Substitutions in a minibinder against haloacid dehalogenase

The target is a bacterial haloacid dehalogenase: MILVFDLDDTLFDDMQFVRGGLHEVSRYLHKTYSIPTNVSFPLFIRQAGKNRSRVFDNVLSMLGLHTKREIKKCIGIYRSHKPRLSLHGDALRCFKRLRAFPLYIVTDGHKTVQAAKIKALGLDKHVKFSFITHRYGVRHAKPSPWCFLKICKIEKVHPGEVVYVADNPEKDFVGIKPLGFVTVRILRGRCRHIVKTRRHEAAFRIDSLDELTLEFLDKIIRTD

The starting minibinder is: EKKISKDELREQIKKDLKKYLKELGLSVLVKHVDSYIDTAEKNGAFKDEELTEEEAKQSMQNIFLGFQYYYPEFEEKSEDLMDELFG

Computed backbone of the complex, before any changes:
């Protein structure tokens, strides 16, 4: 039996990274332009809630600082900040309980950002390997099964022996479920209320990683 | 925007996979296509009544990748095909 975990909002609250990075950008604007952190930081947080892809464009425009140079500078500060992150308590308990099995991470996102999260959470101590999908090309991001099939080749197992635990039914399950992978949705974070079609939904649902007991996992795995 | 029904997609994937297996000299594997696709359907493929052309292409690619995993002979001979269809 092989366990695979998504990272963001499955193992830890991703807003920890977002808040830390945007706070460091706010400190840069204070130091460089005398803009108070209590002015810029709420603007960054509000824009991140609306549209994450244009946070720096929009806020720098509001502040009269909208140049390519400042956007690049803010992105660099955000991506390179040293995050202070904590695993969810149930994630840590789950890793201890299941330490006898090969554990993997499959995560989408910018390779520098995801690598910093993995390092700050100490995940290298818990998992055999972490697949940051964008390292292999954007086409290999979820819902592509590419990383999951690589895990099957590495471990010499059938897809039914691989359990994937994730939070986002828009992308996490639809690509691998038809191939026989065991899919488990954790109902937490911003995705906990998303309703998707039956094709997108995981085969099983949990509210906590504490529910990943040996008894539960033995019941849901497929031996053939 | 053109939509493809679940029944059309299922049958198109069966037809195309059988066609490509024959073209690659792997006719011995054709007998496995229907059961493989039926298993994918039981696992939740083809549950949406309609898909976009992009969703259908993604579904077909993912199903072919799975078939490559189960049948290494297809994986070995289909690299160029996969790039042509989905690259």
């Amino acid at each position: 039996m092989i366990l695979v975990f998504d990272l963001d909002d499955t193992l830890f609250d991703d807003m920890q990274f977002v808040r830390g990075g945007l706070h460091e950008v706010s400190r840069y604007l204070h130091k460089t332009y005398s803009i108070p952190t209590n002015v810029s930081f709420p603007l960054f947080i509000r824009q991140a809630g609306k549209n994450r892809s244009r946070v720096f464009d929009n806020v720098l425009s509001m502040l009269g600082l909208h140049t390519k140079r400042e956007i690049k500078k803010c992105i660099g500060i955000y991506r390179s900040h040293k995050p202070r992150l904590s695993l969810h308590g149930d994630a840590l308990r789950c890793f201890k309980r299941l330490r006898a099995f090969p554990l993997y991470i499959v995560t989408d996102g910018h390779k520098t950002v995801q690598a910093a999260k993995i390092k700050a959470l100490g995940l290298d101590k818990h998992v055999k390997f972490s697949f940051i999908t964008h390292r292999y090309g954007v086409r290999h991001a979820k819902p592509s099964p590419w990383c999951f099939l690589k895990i099957c080749k590495i471990e010499k197992v059938h897809p039914g022996e691989v359990v994937y635990v994730a939070d986002n039914p828009e992308k996490d399950f639809v690509g691998i479920k038809p191939l026989g992978f065991v899919t488990v949705r954790i109902l937490r974070g911003r995705c906990r209320h998303i309703v998707k079609t039956r094709r997108h939904e995981a085969a099983f649902r949990i509210d906590s990683l504490d529910e990943l007991t040996l008894e539960f996992l033995d019941k849901i795995i497929r031996t053939d | 925007e053109k939509k493809i029904s679940k029944d059309e997609l299922r049958e198109q994937i069966k037809k195309d996979l059988k066609k490509y297996l024959k073209e690659l000299g792997l006719s011995v594997l054709v007998k496995h296509v229907d059961s493989y696709i039926d298993t994918a359907e039981k696992n939740g493929a083809f549950k949406d009544e309609e898909l976009t052309e992009e969703e259908a292409k993604q579904s077909m690619q993912n199903i072919f990748l799975g078939f490559q995993y189960y049948y290494p002979e297809f994986e070995e001979k289909s690299e160029d095909l996969m790039d042509e269809l989905f690259g």

All structures and binding effects described here come from computation rather than measurement.

1. The first mutant makes two substitutions in the binder's third helix, Asn62 to Phe and Gly66 to Trp. Asn62 rests on target Pro145, while Gly66 grazes target Leu149 and Leu179. The pair ranks far worse than the start and is dropped. No reliable bound arrangement is predicted. A large ring may not fit where glycine sits so close to the target, but this mutant cannot separate the two changes.

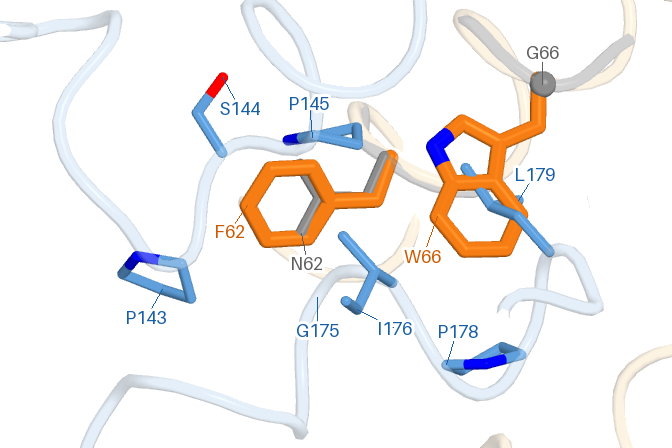
Asn62 to Phe and Gly66 to Trp, overlaid on the earlier pose near target Pro145 and Leu179, with old side chains gray, new ones orange and target residues blue. Here and below, any dashes link polar atoms that lie close in one sampled model; the text counts only contacts that most of the models share.

2. In the binder's second helix, Asn43 to Glu replaces an amide that lies against target Pro178 and hydrogen-bonds to both its backbone and target Arg222. This is expected to reduce affinity greatly, so the start remains the running best. The mutant cannot be placed on the target with confidence. Glutamate cannot donate a hydrogen bond to a backbone carbonyl, which may outweigh any attraction to the arginine.

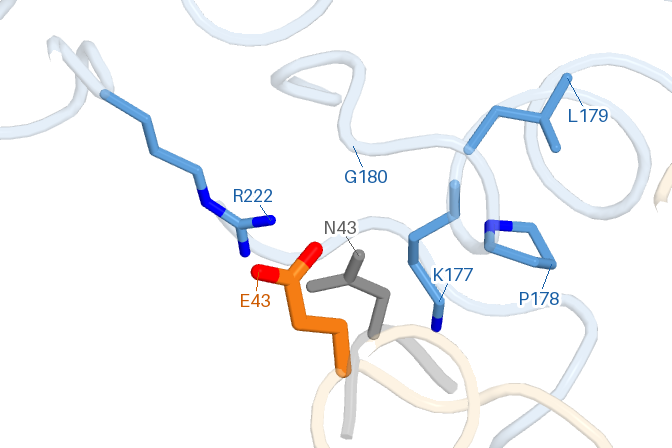
Asn43 to Glu, overlaid on the earlier pose near target Pro178 and Arg222.

3. Tyr69 to Phe removes a hydroxyl from the binder's third helix. The tyrosine sits against target Leu149, Cys152 and Lys153 and hydrogen-bonds to the backbone of target Val157. The mutant ranks far better and becomes the running best. Phe69 keeps the packing and also reaches target Pro159, although the Val157 bond is gone, as is the bond from binder Asn43 to target Arg222. This largely nonpolar patch probably favors a plain ring, since a hydrogen bond does not always repay the cost of taking a hydroxyl out of water.

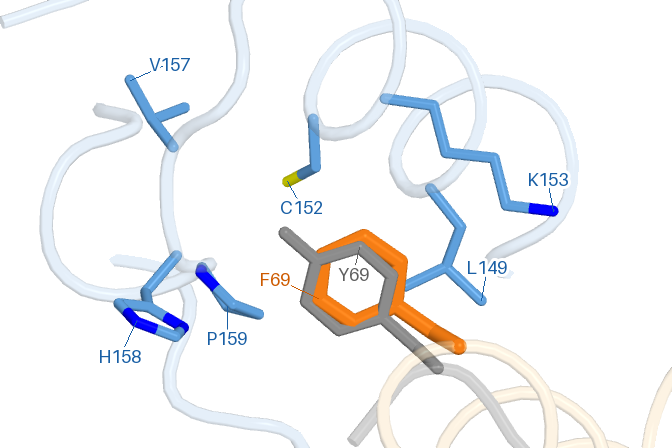
Tyr69 to Phe, with target Leu149, Cys152, Lys153, Val157 and Pro159.

4. Asn43 to Gln lengthens the binder side chain that touches target Pro178 and bonds to its backbone. The result ranks worse than the running best, and Asn43 stays. Gln43 makes the same contacts, so they do not explain the difference. Holding a longer, more flexible side chain in place may simply cost more.

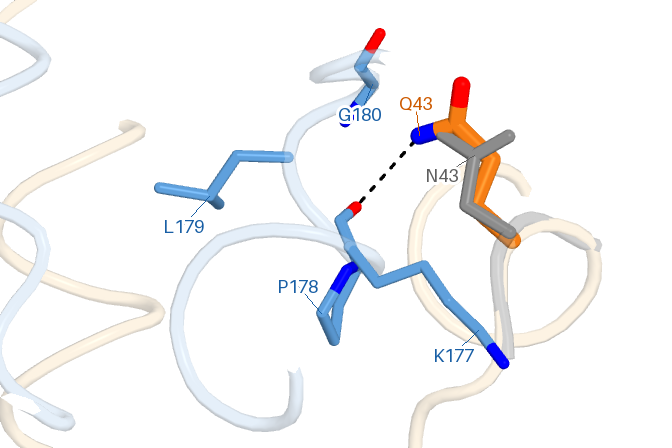
Asn43 to Gln, with target Lys177, Pro178, Leu179 and Gly180.

5. Binder Ile63, in the third helix, makes only glancing contact with target Leu179. The substitution Ile63 to Leu is expected to enhance affinity, and it joins Phe69 in the running best. Leu63 brushes both Pro178 and Leu179 of the target, and binder Asn43 regains its hydrogen bond to target Arg222. Moving the side chain's branch point away from the backbone may help the helix settle, as leucine generally suits helices better than isoleucine.

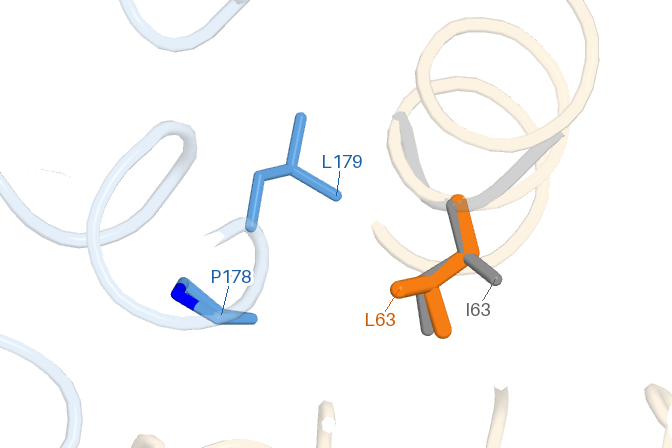
Ile63 to Leu, beside target Pro178 and Leu179.

6. Phe69 to Tyr returns the hydroxyl to the binder ring that lies on target Leu149, Cys152 and Lys153, now with Leu63 present. This mutant ranks worse, so Phe69 is kept. The tyrosine retains the packing and again bonds to the backbone of target Val157. Both directions of the swap thus favor phenylalanine, which suggests that the hydroxyl costs more here than its hydrogen bond returns.

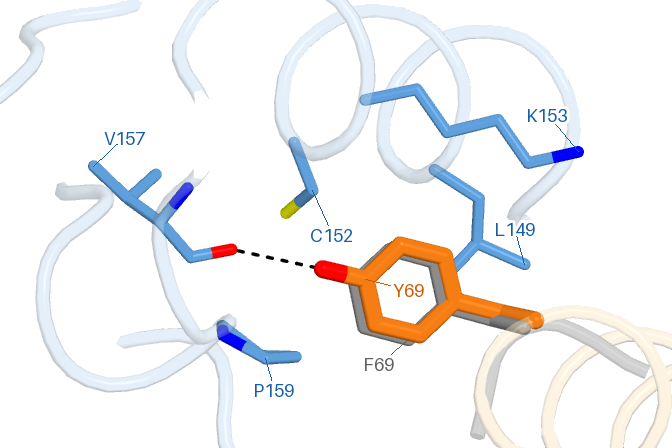
Phe69 to Tyr, with target Leu149, Cys152, Lys153 and Val157.

7. Gln58 to Tyr puts an aromatic ring in the binder's third helix, where glutamine leans on target Pro143. A large reduction in affinity is expected, and the substitution is set aside. Tyr58 finds no lasting contact with the target, and a hydrogen bond from binder Asn62 to the backbone of Pro143 is also lost. Rings often stack well on proline, but this one seems too bulky or rigid to take the glutamine's place.

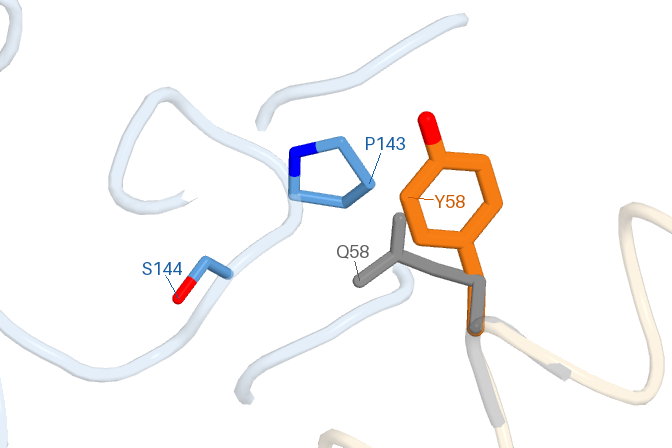
Gln58 to Tyr, near target Pro143 and Ser144.

8. This mutant combines Asp48 to Pro with Phe69 to Lys. Asp48, in a binder loop, touches target Thr197 and Arg199, with a hydrogen bond to the first and a salt bridge to the second. Binder Phe69 covers target Leu149, Cys152 and Lys153. The combination ranks far worse, and neither change is kept. No trustworthy complex emerges. Either could be responsible: proline removes the charge and constrains the loop, while lysine replaces a nonpolar ring with a positive charge near target Lys153.

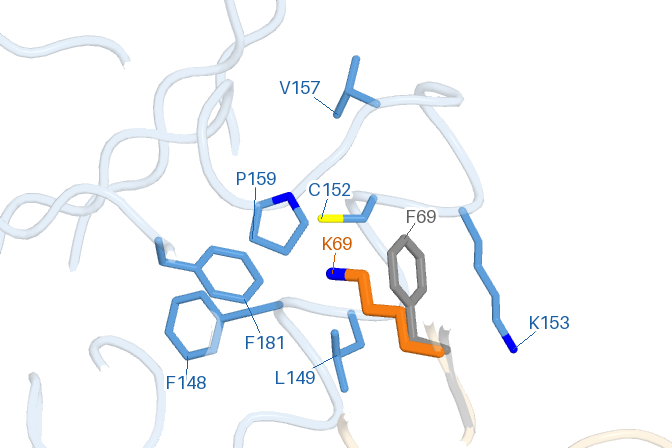
Phe69 to Lys, overlaid on the earlier pose near target Leu149, Cys152 and Lys153.

9. Asp48 to Asn keeps the size of this binder side chain but removes the charge it presents to target Thr197 and Arg199. The mutant ranks far worse, leaving Asp48 in place. Asn48 loses both partners and only skims target His200. Binder Lys47 also comes off Arg199, and binder Asn43 loses its bond to target Arg222. Because the shape hardly changes, the negative charge is probably what holds this loop against the target.

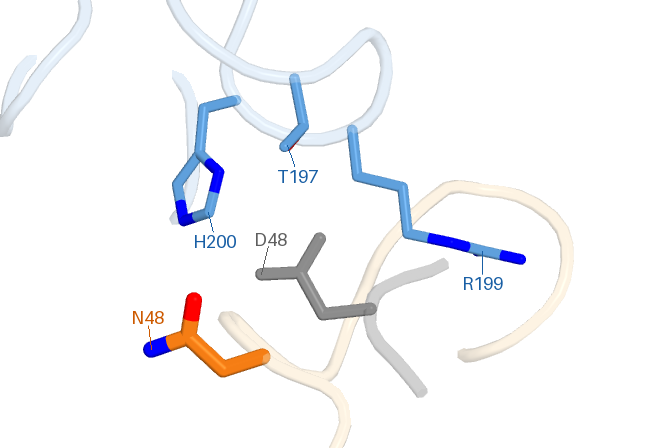
Asp48 to Asn, with target Thr197, Arg199 and His200.

10. Glu55 to Asp shortens an acid in the binder's third helix that also forms a salt bridge with target Arg199. The ranking is essentially unchanged, and the running best keeps Glu55. Asp55 makes the same bridge, perhaps because the long arginine side chain can meet an acid of either length.

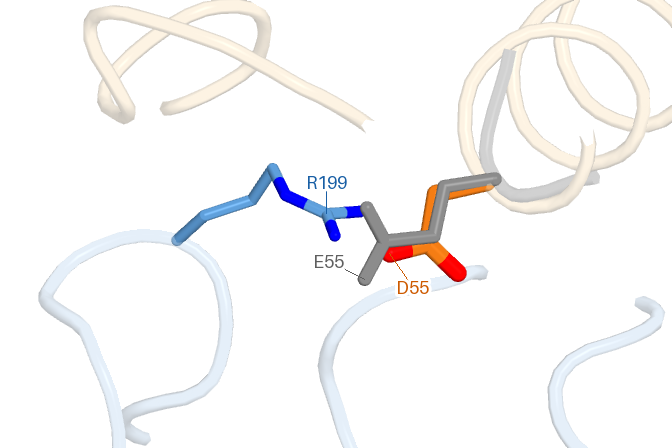
Glu55 to Asp, beside target Arg199.

11. Two binder loop residues change together, Lys47 to Asp and Leu51 to Phe. Both original side chains lie against target Arg199. The pair is expected to enhance affinity, and both substitutions enter the running best. Each new residue still touches Arg199, and Asp47 adds a salt bridge to target Arg198. An acid plausibly suits these neighboring arginines better than a lysine does, and a ring can offer arginine a flat surface. Neither substitution is tested alone, so the credit cannot be divided.

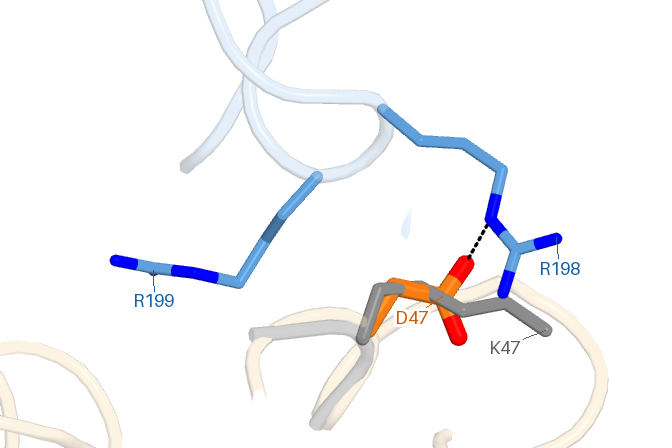
Lys47 to Asp, with target Arg198 and Arg199.

12. Asn62 to Trp greatly enlarges the binder side chain resting on target Pro145. The mutant ranks about level with the running best and is not adopted. Trp62 spreads across target Pro143, Ser144, Pro145, Val174 and Gly175, and binder Tyr70 meets target His158, but binder Gln58 loses its contact with Pro143. The gains and the loss may cancel. A broader footprint does not by itself raise predicted affinity.

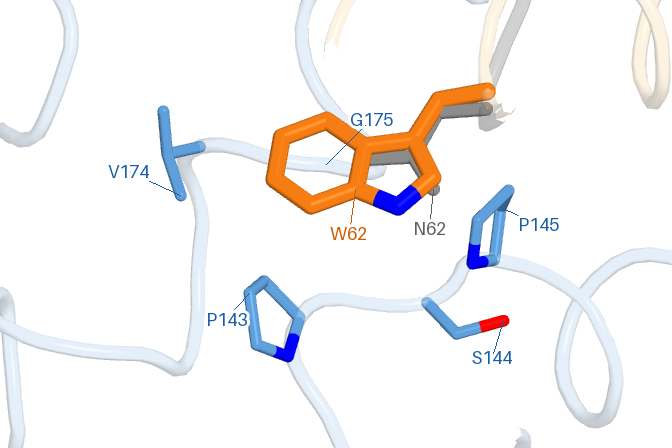
Asn62 to Trp, with target Pro143, Ser144, Pro145, Val174 and Gly175.

13. His32 to Asp is paired with Asn62 to Ala. His32, in the binder's second helix, has no consistent target partner, whereas Asn62 touches target Pro145. Predicted affinity stays about the same, and neither change is carried forward. Asp32 likewise finds no partner, Ala62 still reaches Pro145, and binder Leu65 picks up target Trp146. Position 62 appears to accept both small and large side chains. That points toward Gly66 to Trp as the trouble in the first mutant, though it does not prove it.

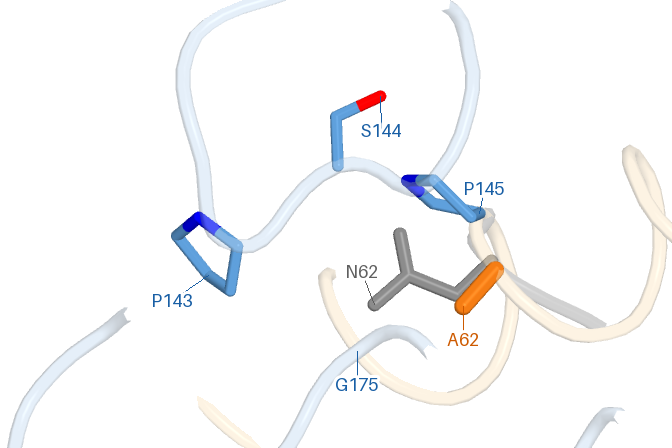
Asn62 to Ala, with target Pro143, Ser144, Pro145 and Gly175.

14. Phe51 to Pro in the binder loop comes with Leu65 to Met in the third helix. Phe51 lies on target Arg199, and Leu65 on target Pro145. Together they rank worse, so the running best is unchanged. Pro51 makes no stable target contact, and binder Glu55 loses its salt bridge to Arg199. Met65 touches target Pro145 and Trp146, and binder Tyr70 gains target His158. The losses around Arg199 seem the likelier cause, although the methionine's effect is not isolated.

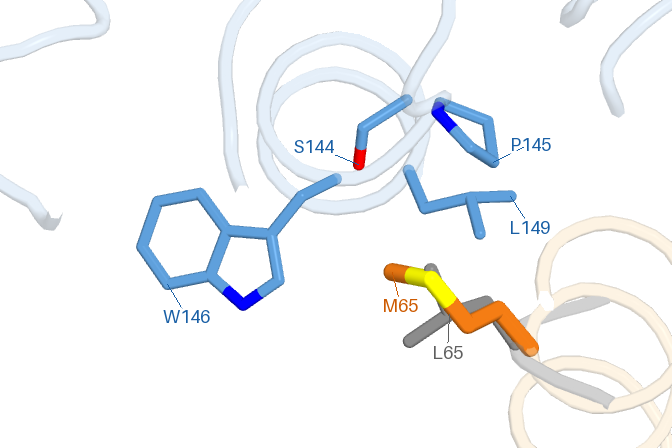
Leu65 to Met, with target Ser144, Pro145, Trp146 and Leu149.

15. Asp47 to Glu lengthens the binder loop acid that pairs with target Arg198 and touches target Arg199. No appreciable change in affinity is expected, and Asp47 stays. Glu47 keeps the salt bridge and lies along both arginines, which suggests that the acid's length matters little here.

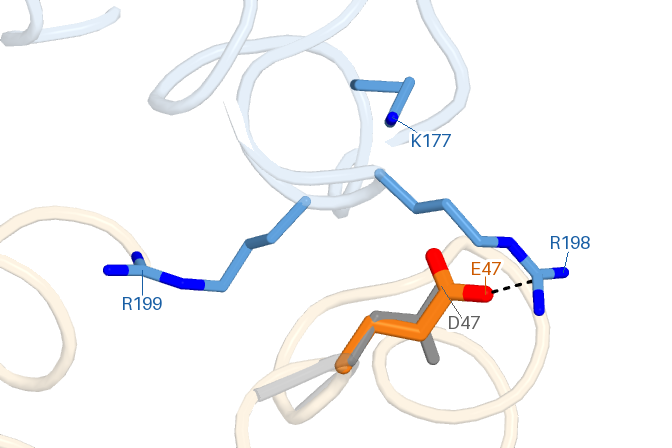
Asp47 to Glu, with target Lys177, Arg198 and Arg199.

The best design overall is mutant 11, which carries Lys47 to Asp, Leu51 to Phe, Ile63 to Leu and Tyr69 to Phe. It ranks far better than the start, and its interface is predicted with confidence.

Its sequence is: EKKISKDELREQIKKDLKKYLKELGLSVLVKHVDSYIDTAEKNGAFDDEEFTEEEAKQSMQNLFLGFQFYYPEFEEKSEDLMDELFG

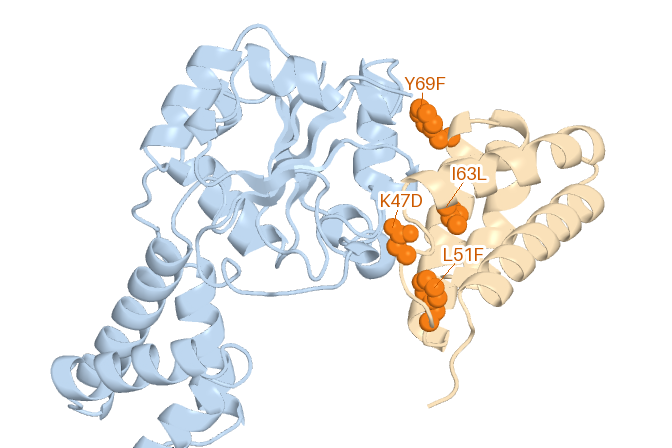
The whole final complex, with the target pale blue, the binder pale orange and the side chains that differ from the start as orange spheres.

Against this target, the predictions favor a binder that brings acids to Arg198 and Arg199 and a nonpolar ring to the patch formed by Leu149, Cys152 and Lys153. On the binder, the clearest preferences are Asp48 for the first site and Phe69 for the second. Either Asp or Glu serves at positions 47 and 55, and Phe51 is favored in combination with Asp47. Near target Pro178 and Leu179, the predictions prefer the short amide of binder Asn43 and a leucine at 63. Binder Gln58 and Leu65 rest on target Pro143 and Pro145 respectively, while position 62 appears tolerant of size. Binder Glu75 and Asp83 form salt bridges with target Lys153 and Arg139, but no mutant tests their importance.

The predictions argue against neutralizing binder Asp48, adding a hydroxyl at 69, placing Glu or Gln at 43, and placing Tyr at 58. Trp at 66, Lys at 69 and proline at 48 or 51 also look best avoided, with less certainty because each appears only alongside another substitution.